Student: A phenylalanine sits on a helix beside a strand in our target, a nitrilase-related carbon-nitrogen hydrolase from Halobacteria. How does the starting nanobody meet it?

Target: MRMRQVATCQFEPAVGDTDSNIASIEKFARDLPDAVEFTVFPELCVTGYDLDIVQTQQFSIPGSMTERLSEVAHATETDLVVGLPEADGDSVYNSLVYISKSGVEATYRKQKLWGDEADQFDAGTTPVTVETSIGTLDYCCVTT

Starting nanobody: EVQLVESGGGLVQAGGSLRLSCVASGISVEESALAWYRQPPGNERDWVATIRENMRFYADSVKGRFTVSRDNAKNTLYLQMNSLEPEDTATYYCWDNDNKIWGQGTLVTVSS

Computed backbone of the complex, before any changes:
Amino acid sequence: MRMRQVATCQFEPAVGDTDSNIASIEKFARDLPDAVEFTVFPELCVTGYDLDIVQTQQFSIPGSMTERLSEVAHATETDLVVGLPEADGDSVYNSLVYISKSGVEATYRKQKLWGDEADQFDAGTTPVTVETSIGTLDYCCVTT
Amino acid sequence: EVQLVESGGGLVQAGGSLRLSCVASGISVEESALAWYRQPPGNERDWVATIRENMRFYADSVKGRFTVSRDNAKNTLYLQMNSLEPEDTATYYCWDNDNKIWGQGTLVTVSS
């Protein structure tokens, strides 16, 4: 019986180039074996970690970016945990989003902001736990 | 013809370290999706890690202990294994995901 696995990705995103970052996520998730049911990507990987870029590149959840990522999850047959800056009204969050082929399953907003992050992001206030096909996922523990 | 030749396996005490090498020919490690798999005795072959370009993927069971890397000049893929546990005992294989080619494997035995 094939072991079901979680993959954790390490990569350096292209700062400010969301199209390139999403293309890389899709391309490289296709390289993973079928046993990998979840792939966890780095914080802010959609935009790259640059607090000036976050001021101009923010995404609604759900929205067109999470729809694109849901298509990636479908095409690659793996659920994705993806970091992106989230806009919600006047607030901006450093968010991790669990995305399946069905759409957004959960969103976690970073609660402990460090240094200059506190100038750009609002802090999340709600811990998030998600039930998955391979067990319970605690979002505060998925960051690498 | 694509060929992958692993080396560096051996016997090591729990908590120890080993570095595995996979020398490639017929492909460029710089541009390929290359992976490490392992087959514990009596079990199926399990995925361990994958590298392509600037992305590295790890199975959760080895995250933080194992590092996949490559040396483009030597056309070689590496797996640095730290904090080894008896459960890491397996034959380790190099895999070219684009061409679907396996290496011959190198045995790693971790004693307690």
């Amino acid at each position: 019986m094939r072991m079901r696995q979680v993959a954790t990705c390490q990569f350096e995103p292209a700062v400010g180039d969301t199209d390139s970052n999403i293309a890389s996520i899709e391309k490289f998730a296709r390289d993973l074996p079928d046993a990998v049911e979840f792939t966890v990507f780095p914080e802010l990987c959609v935009t790259g970690y640059d607090l000036d870029i976050v001021q101009t590149q923010q995404f609604s959840i759900p929205g067109s970016m999470t729809e694109r990522l849901s298509e990636v999850a479908h095409a690659t047959e793996t659920d994705l945990v993806v970091g992106l800056p989230e806009a919600d009204g006047d607030s901006v969050y450093n968010s991790l989003v669990y995305i399946s082929k069905s759409g957004v399953e959960a969103t976690y907003r970073k609660q402990k902001l460090w240094g200059d992050e506190a100038d750009q992001f609002d802090a999340g206030t709600t811990p998030v736990t998600v039930e998955t096909s391979i067990g319970t996922l605690d979002y505060c523990c998925v960051t690498t | 013809e694509v060929q992958l030749v692993e080396s560096g396996g051996g016997l090591v005490q729990a908590g120890g370290s080993l570095r595995l090498s996979c020398v490639a020919s017929g492909i460029s490690v710089e541009e390929s999706a290359l992976a490490w798999y392992r087959q514990p005795p009596g079990n199926e072959r399990d995925w361990v890690a994958t590298i392509r370009e600037n992305m590295r993927f790890y199975a959760d069971s080895v995250k933080g202990r194992f590092t996949v890397s490559r040396d483009n000049a030597k056309n070689t893929l590496y797996l640095q294994m730290n904090s080894l546990e008896p459960e890491d005992t397996a034959t380790y294989y190099c895999w070219d995901n684009d061409n679907k080619i396996w290496g011959q494997g190198t045995l790693v035995t971790v004693s307690s």

Tutor: Every structure and outcome here is computed, not measured. Numbering is sequential along each chain, with no antibody scheme. The binder's CDR2 covers that residue, target Phe28, and pairs backbone to backbone with the strand at Thr8 and Gln10. Binder Arg52 and Glu53 form salt bridges with target Asp31 and Lys27, while framework Trp47 rests against target Leu32, Pro33 and Val36. Each candidate is compared with the template, the best design so far.

Student: What does p.Phe57Ile do in CDR2?

Tutor: It brings a large predicted loss. Phe57 lies against target Cys9, Phe28, Leu32, Thr39 and Phe41, whereas the isoleucine candidate finds no reliable placement. Its branched shape may fit poorly here.

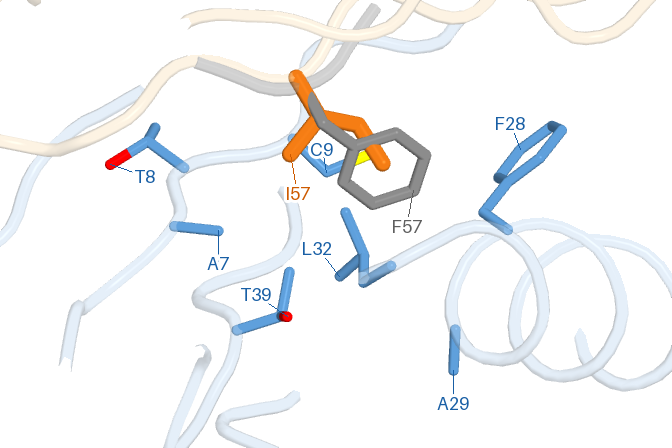
The p.Phe57Ile swap near target Cys9, Phe28 and Leu32, with the old side chain gray, the new one orange and target residues blue. In every panel, a dashed line is a polar contact in that particular model; the text counts only contacts that most of the models share.

Student: And p.Arg56Leu + p.Phe57Ser, both in CDR2?

Tutor: This candidate is predicted to bind more tightly and becomes the template. Leu56 keeps the backbone hydrogen bond to target Gln10 and adds packing against it. Ser57 gives up most of the ring's contacts, retains Phe28 and bonds to the Thr8 backbone. Binder Thr50 now reaches Phe28 and Leu32, though Trp47 loses Gln5 and Ala7. Neither swap can be credited alone.

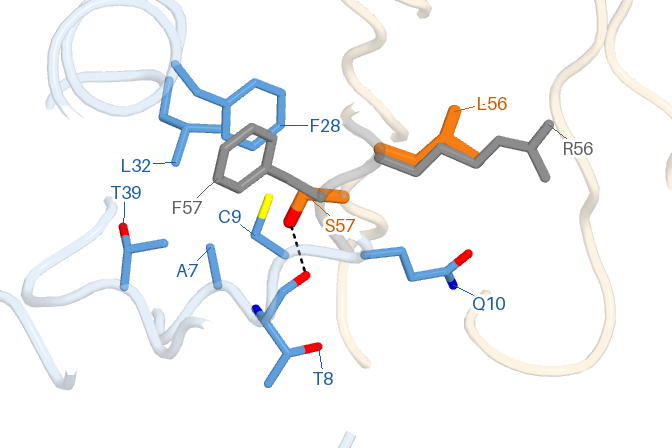
The p.Arg56Leu + p.Phe57Ser swaps with target Thr8, Gln10 and Phe28.

Student: What about p.Met55Arg, next along that loop?

Tutor: It is predicted to be severely damaging, leaving no dependable pose. Met55 nestles among target Cys9, Phe11, Ser24, Phe28 and Phe41, a largely nonpolar patch that probably cannot accommodate a charge.

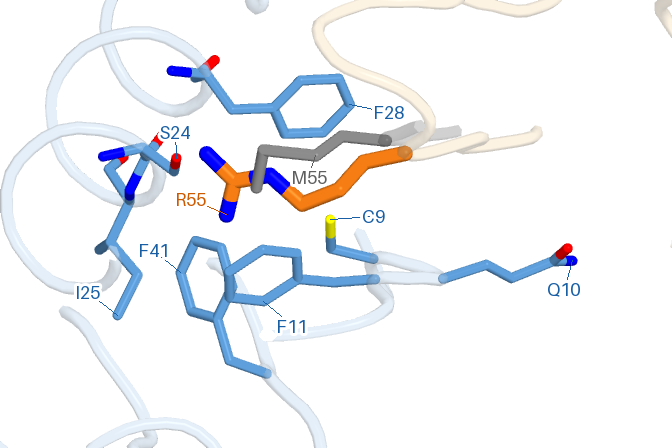
The p.Met55Arg variant laid onto the earlier design's pose, near target Phe11, Phe28 and Phe41.

Student: How does p.Leu56Gly fare?

Tutor: Binding is predicted to be much weaker, and the complex is uncertain. Glycine has no side chain to lay against target Gln10, and its flexibility may loosen the strand pairing.

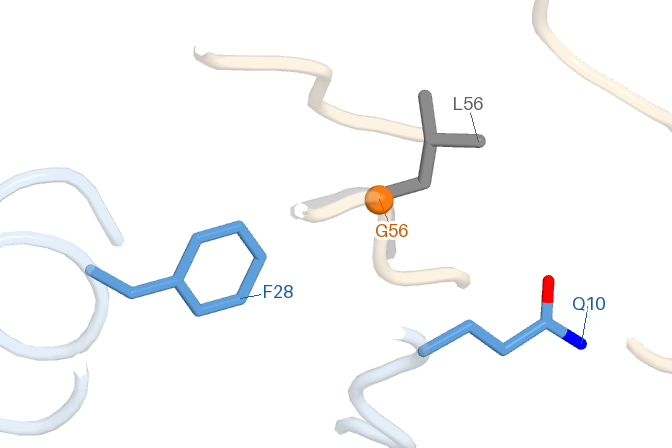
The p.Leu56Gly swap beside target Gln10 and Phe28.

Student: And p.Met55Tyr + p.Leu56Gln?

Tutor: The pair is computed to be highly unfavorable. Tyr55 touches target Phe11 and Phe28 but misses Cys9, Ser24 and Phe41, perhaps because a rigid ring cannot follow methionine's path. Gln56 keeps only the backbone bond to Gln10. Either could be responsible.

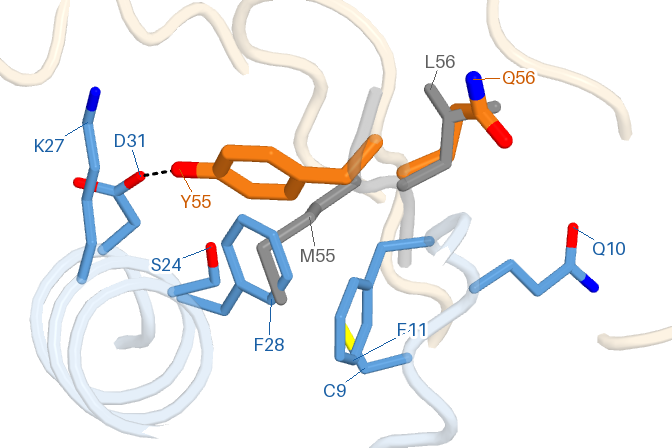
The p.Met55Tyr + p.Leu56Gln swaps near target Gln10, Phe11 and Phe28.

Student: What happens with p.Leu56Thr?

Tutor: It is expected to reduce affinity sharply. The backbone bond to target Gln10 survives, but the packing goes, as do the Met55 contact with Cys9 and the Ser57 bond to Thr8. A regained Glu53 salt bridge to Lys27 does not compensate. Threonine may be too small or polar.

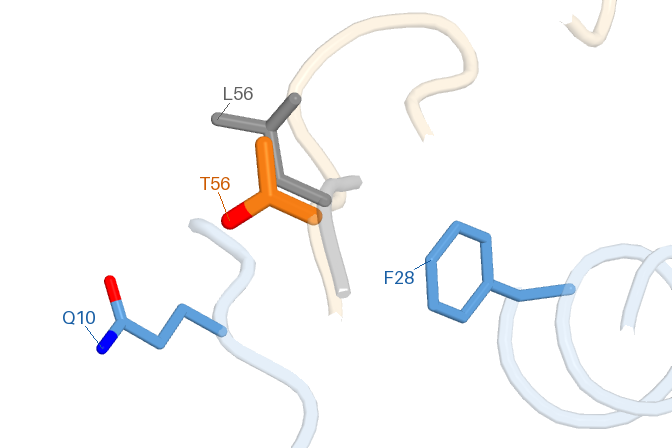
The p.Leu56Thr swap beside target Gln10 and Phe28.

Student: And p.Leu56Ile + p.Tyr58Phe, also within CDR2?

Tutor: They are predicted to be tolerated, with no real change, so the template stays. Ile56 holds the backbone bond, and Phe58, like tyrosine, only grazes target Thr8 and Gln10. Isoleucine also lacks leucine's packing on Gln10, so nonpolar bulk may matter more than that particular contact.

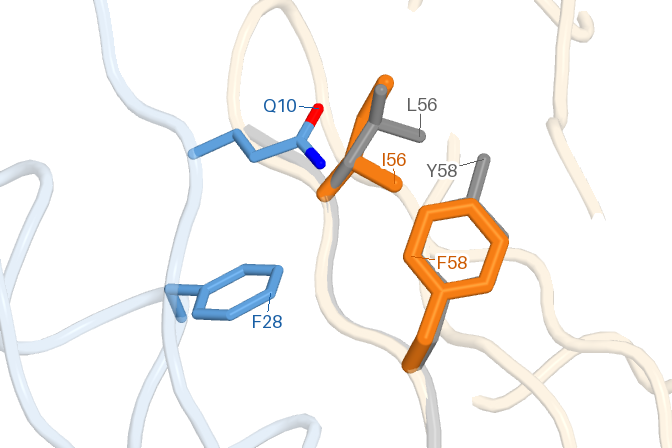
The p.Leu56Ile + p.Tyr58Phe swaps near target Gln10 and Phe28.

Student: What of p.Asn54Arg + p.Leu56Tyr in the same loop?

Tutor: The result is a large predicted loss. Tyr56 preserves both kinds of contact with target Gln10, but Arg54 drops asparagine's hydrogen bond to the Glu12 backbone. Met55 also leaves Cys9 and Ser57 loses its Thr8 bond, suggesting that the bulkier pair displaces the loop.

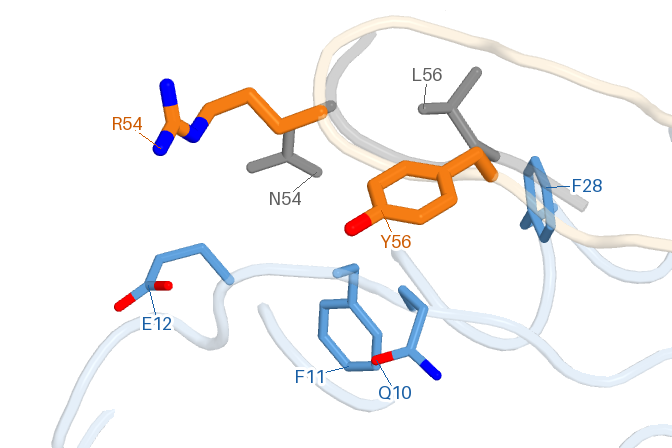
The p.Asn54Arg + p.Leu56Tyr swaps near target Gln10, Phe11 and Glu12.

Student: How about p.Thr50Asn + p.Asn54Asp, again in CDR2?

Tutor: This candidate is predicted to bind far more weakly. Asn50 trades packing on target Phe28 and Leu32 for a bond to the Asp31 backbone. Asp54 loses the Glu12 bond, plausibly because its carboxylate cannot donate one and faces a like charge. Binder residues 55 to 57 shed contacts too.

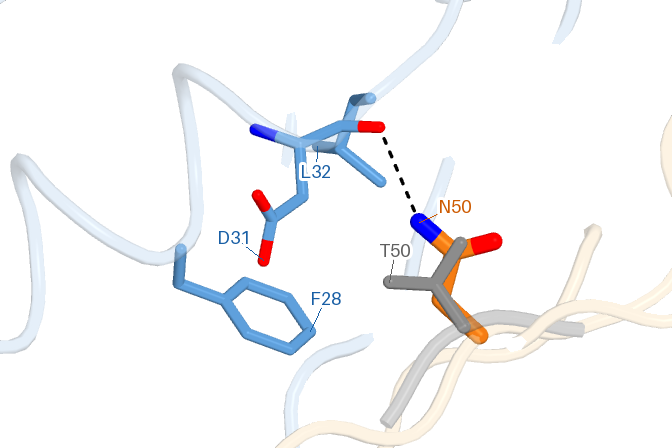
The p.Thr50Asn swap near target Phe28, Asp31 and Leu32.

Student: And p.Leu56Asn + p.Ser57Arg?

Tutor: They are computed to be strongly unfavorable, and no trustworthy arrangement emerges. Asparagine removes nonpolar bulk beside target Gln10, while arginine may crowd serine's place between Thr8 and Phe28.

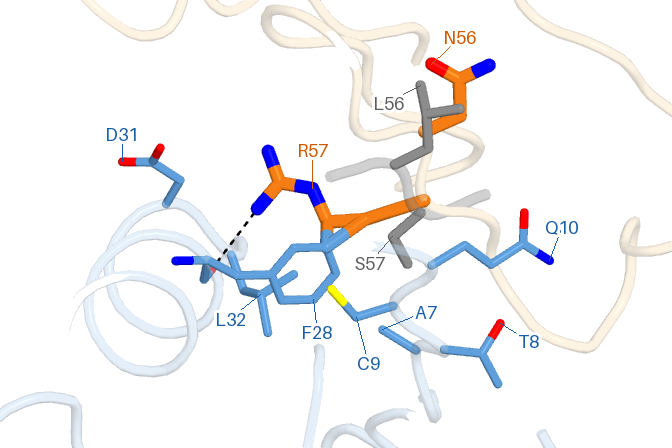
The p.Leu56Asn + p.Ser57Arg swaps near target Thr8, Gln10 and Phe28.

Student: What does p.Arg52Tyr + p.Met55Leu do to CDR2?

Tutor: It is expected to reduce affinity greatly, with no settled pose. Tyrosine cannot make the salt bridge to target Asp31, and branched leucine may fit methionine's patch badly. The two effects cannot be separated.

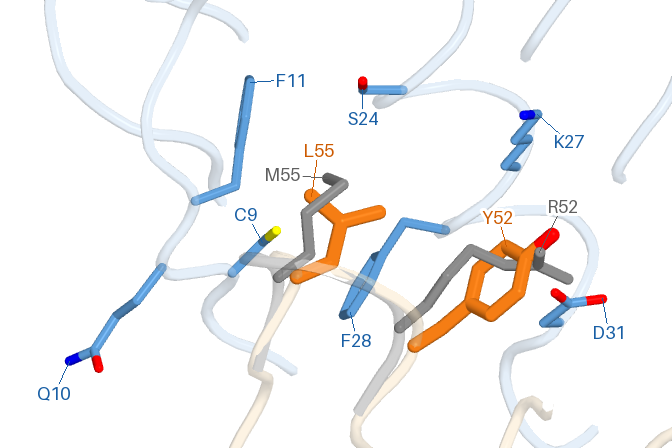
The p.Arg52Tyr + p.Met55Leu swaps near target Phe11, Phe28 and Asp31.

Student: And p.Tyr58Phe by itself?

Tutor: It is computed to be neutral, and the template stands. Either ring merely brushes target Gln10, so the hydroxyl seems dispensable. That suggests isoleucine at 56 is tolerated in its own right.

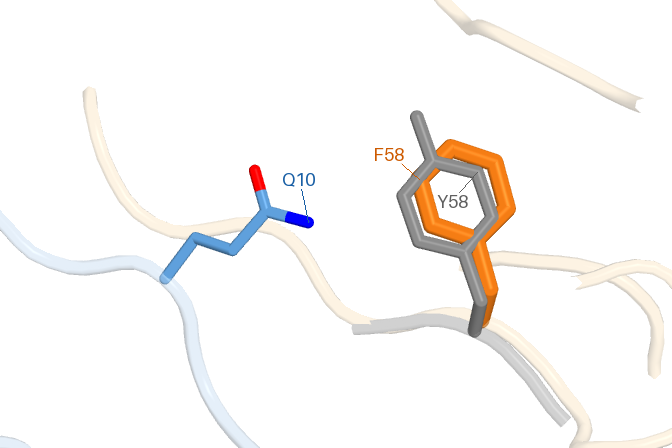
The p.Tyr58Phe swap beside target Gln10.

Student: What about p.Glu30Ser + p.Leu56Arg, spanning CDR1 and CDR2?

Tutor: That is a predicted loss. Binder position 30 has no lasting target contact either way. Arg56 keeps the backbone bond to Gln10 without the packing, although Glu53 regains Lys27. Position 56 is the likelier cause, but it is not isolated.

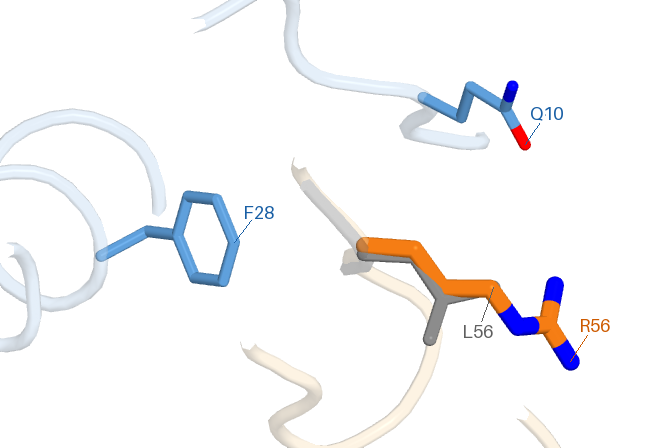
The p.Leu56Arg swap beside target Gln10 and Phe28.

Student: And p.Thr50Asn + p.Tyr58Ala?

Tutor: Weaker binding is predicted. Asn50 retains target Phe28 but loses Leu32. Ala58 gains a backbone bond to Thr8 as Ser57 loses its own, and Trp47 recovers Gln5 and Ala7. These mixed changes do not clearly explain the result.

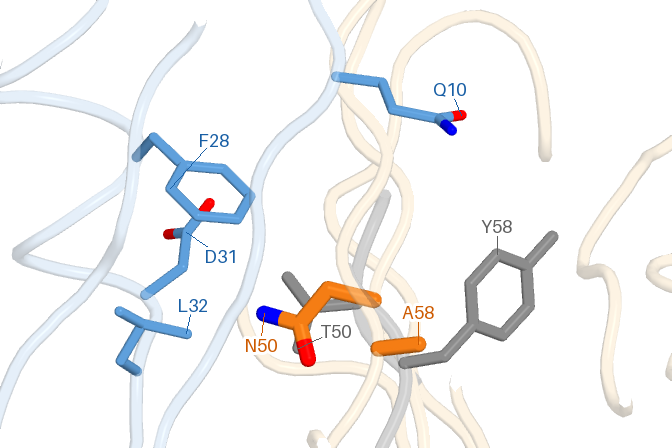
The p.Thr50Asn + p.Tyr58Ala swaps near target Gln10, Phe28 and Leu32.

Student: What does p.Asn97Asp do in CDR3?

Tutor: It is predicted to be very damaging, and the binder has no convincing placement. Asn97 only skims target Arg30 and Asp31, but a negative charge there may be repelled by Asp31.

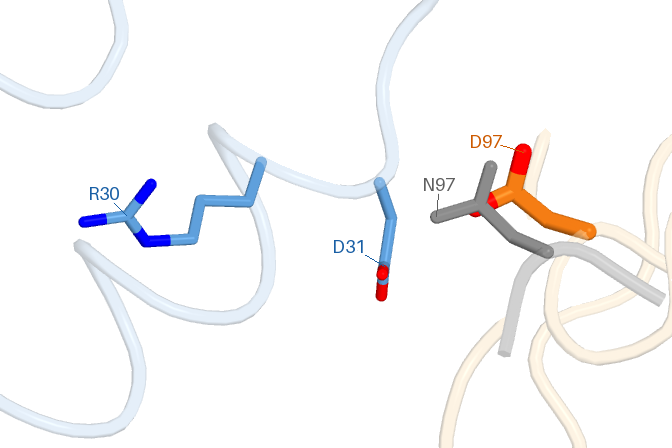
The p.Asn97Asp swap near target Arg30 and Asp31.

Student: And p.Arg52Asn + p.Asn97Arg?

Tutor: Predicted affinity is about unchanged, so the template remains. Asn52 replaces the salt bridge to target Asp31 with a hydrogen bond and touches Phe28. Arg97 lies against Asp31 and bonds to the Arg30 backbone, perhaps making up for the charge removed at 52.

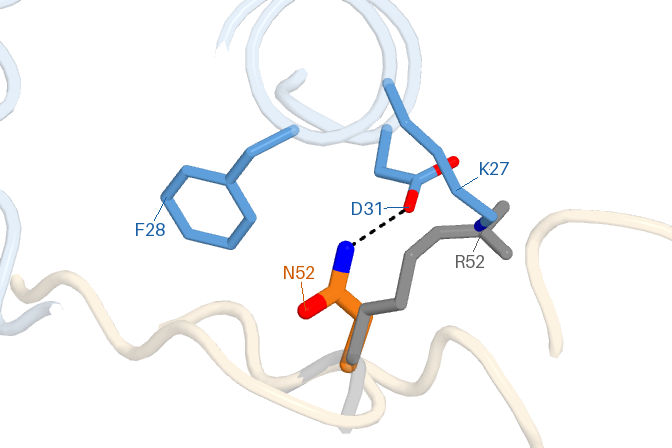
The p.Arg52Asn swap near target Lys27, Phe28 and Asp31.

Student: How does p.Ser57Gly fare?

Tutor: It is expected to enhance affinity and becomes the template. Glycine gives up serine's bond to target Thr8 and hardly touches Phe28, and the Thr50 packing and the Asn54 bond to Glu12 also go. However, Trp47 regains its backbone bond to Gln5 and its packing on Gln5 and Ala7. Removing the side chain may let the binder settle along the strand.

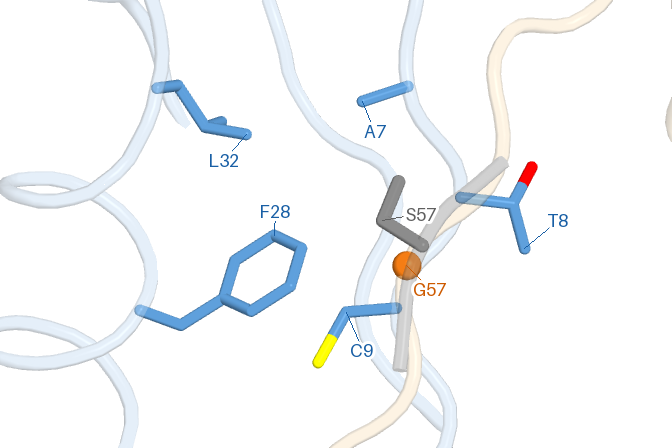
The p.Ser57Gly swap near target Thr8, Cys9 and Phe28.

Student: And p.Arg52Lys + p.Gly57Ser?

Tutor: The pair gives a large predicted loss, without a credible pose. Lysine keeps the charge but may not reproduce arginine's bridge to target Asp31. Serine undoes the glycine gain, yet it allows a pose in the earlier template, so lysine probably contributes.

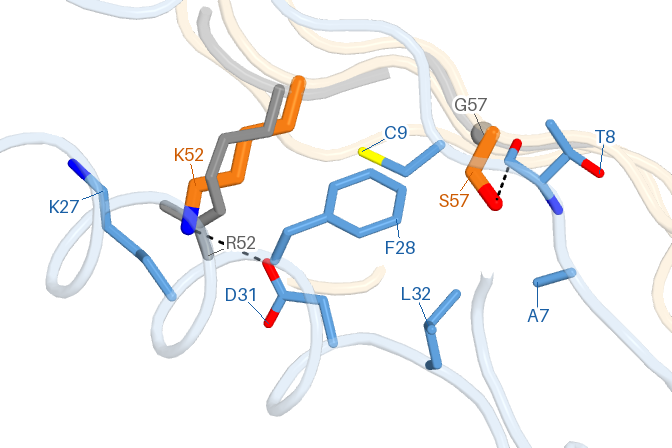
The p.Arg52Lys + p.Gly57Ser swaps near target Thr8, Phe28 and Asp31.

Student: Which design comes out best overall?

Tutor: The one carrying p.Arg56Leu + p.Phe57Gly. It is predicted to bind far more tightly than the start, with a confidently modelled interface.

Final nanobody: EVQLVESGGGLVQAGGSLRLSCVASGISVEESALAWYRQPPGNERDWVATIRENMLGYADSVKGRFTVSRDNAKNTLYLQMNSLEPEDTATYYCWDNDNKIWGQGTLVTVSS

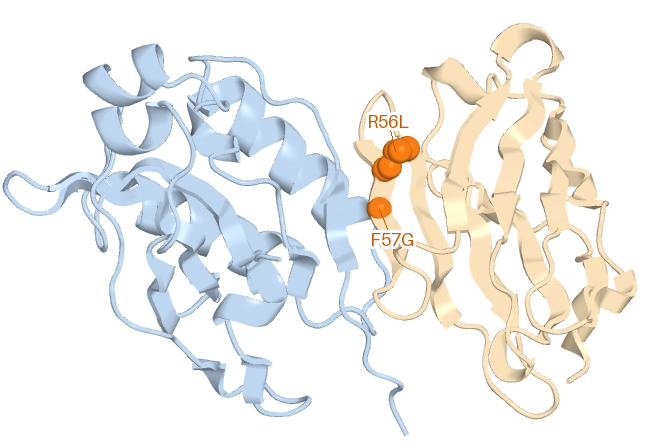
The whole final complex, with the target pale blue, the binder pale orange and side chains that differ from the start as orange spheres.

Student: So what does this target want from a binder?

Tutor: The predictions favor backbone pairing along its strand, with binder Leu56, Tyr58 and Asp60 bonding to target Gln10, Thr8 and Val6. They favor leucine or isoleucine at 56, glycine at 57, either tyrosine or phenylalanine at 58, and flexible, nonpolar Met55 against target Phe11, Ser24 and Phe28.

Around that core, binder Trp47 covers target Leu32, Pro33 and Val36, and Glu53 pairs with Lys27, though neither is varied here. Arg52 and Asn97 supply a positive charge and a hydrogen bond to target Asp31. The predictions disfavor arginine at 55, glycine or polar residues at 56, isoleucine at 57, and a negative charge at 97.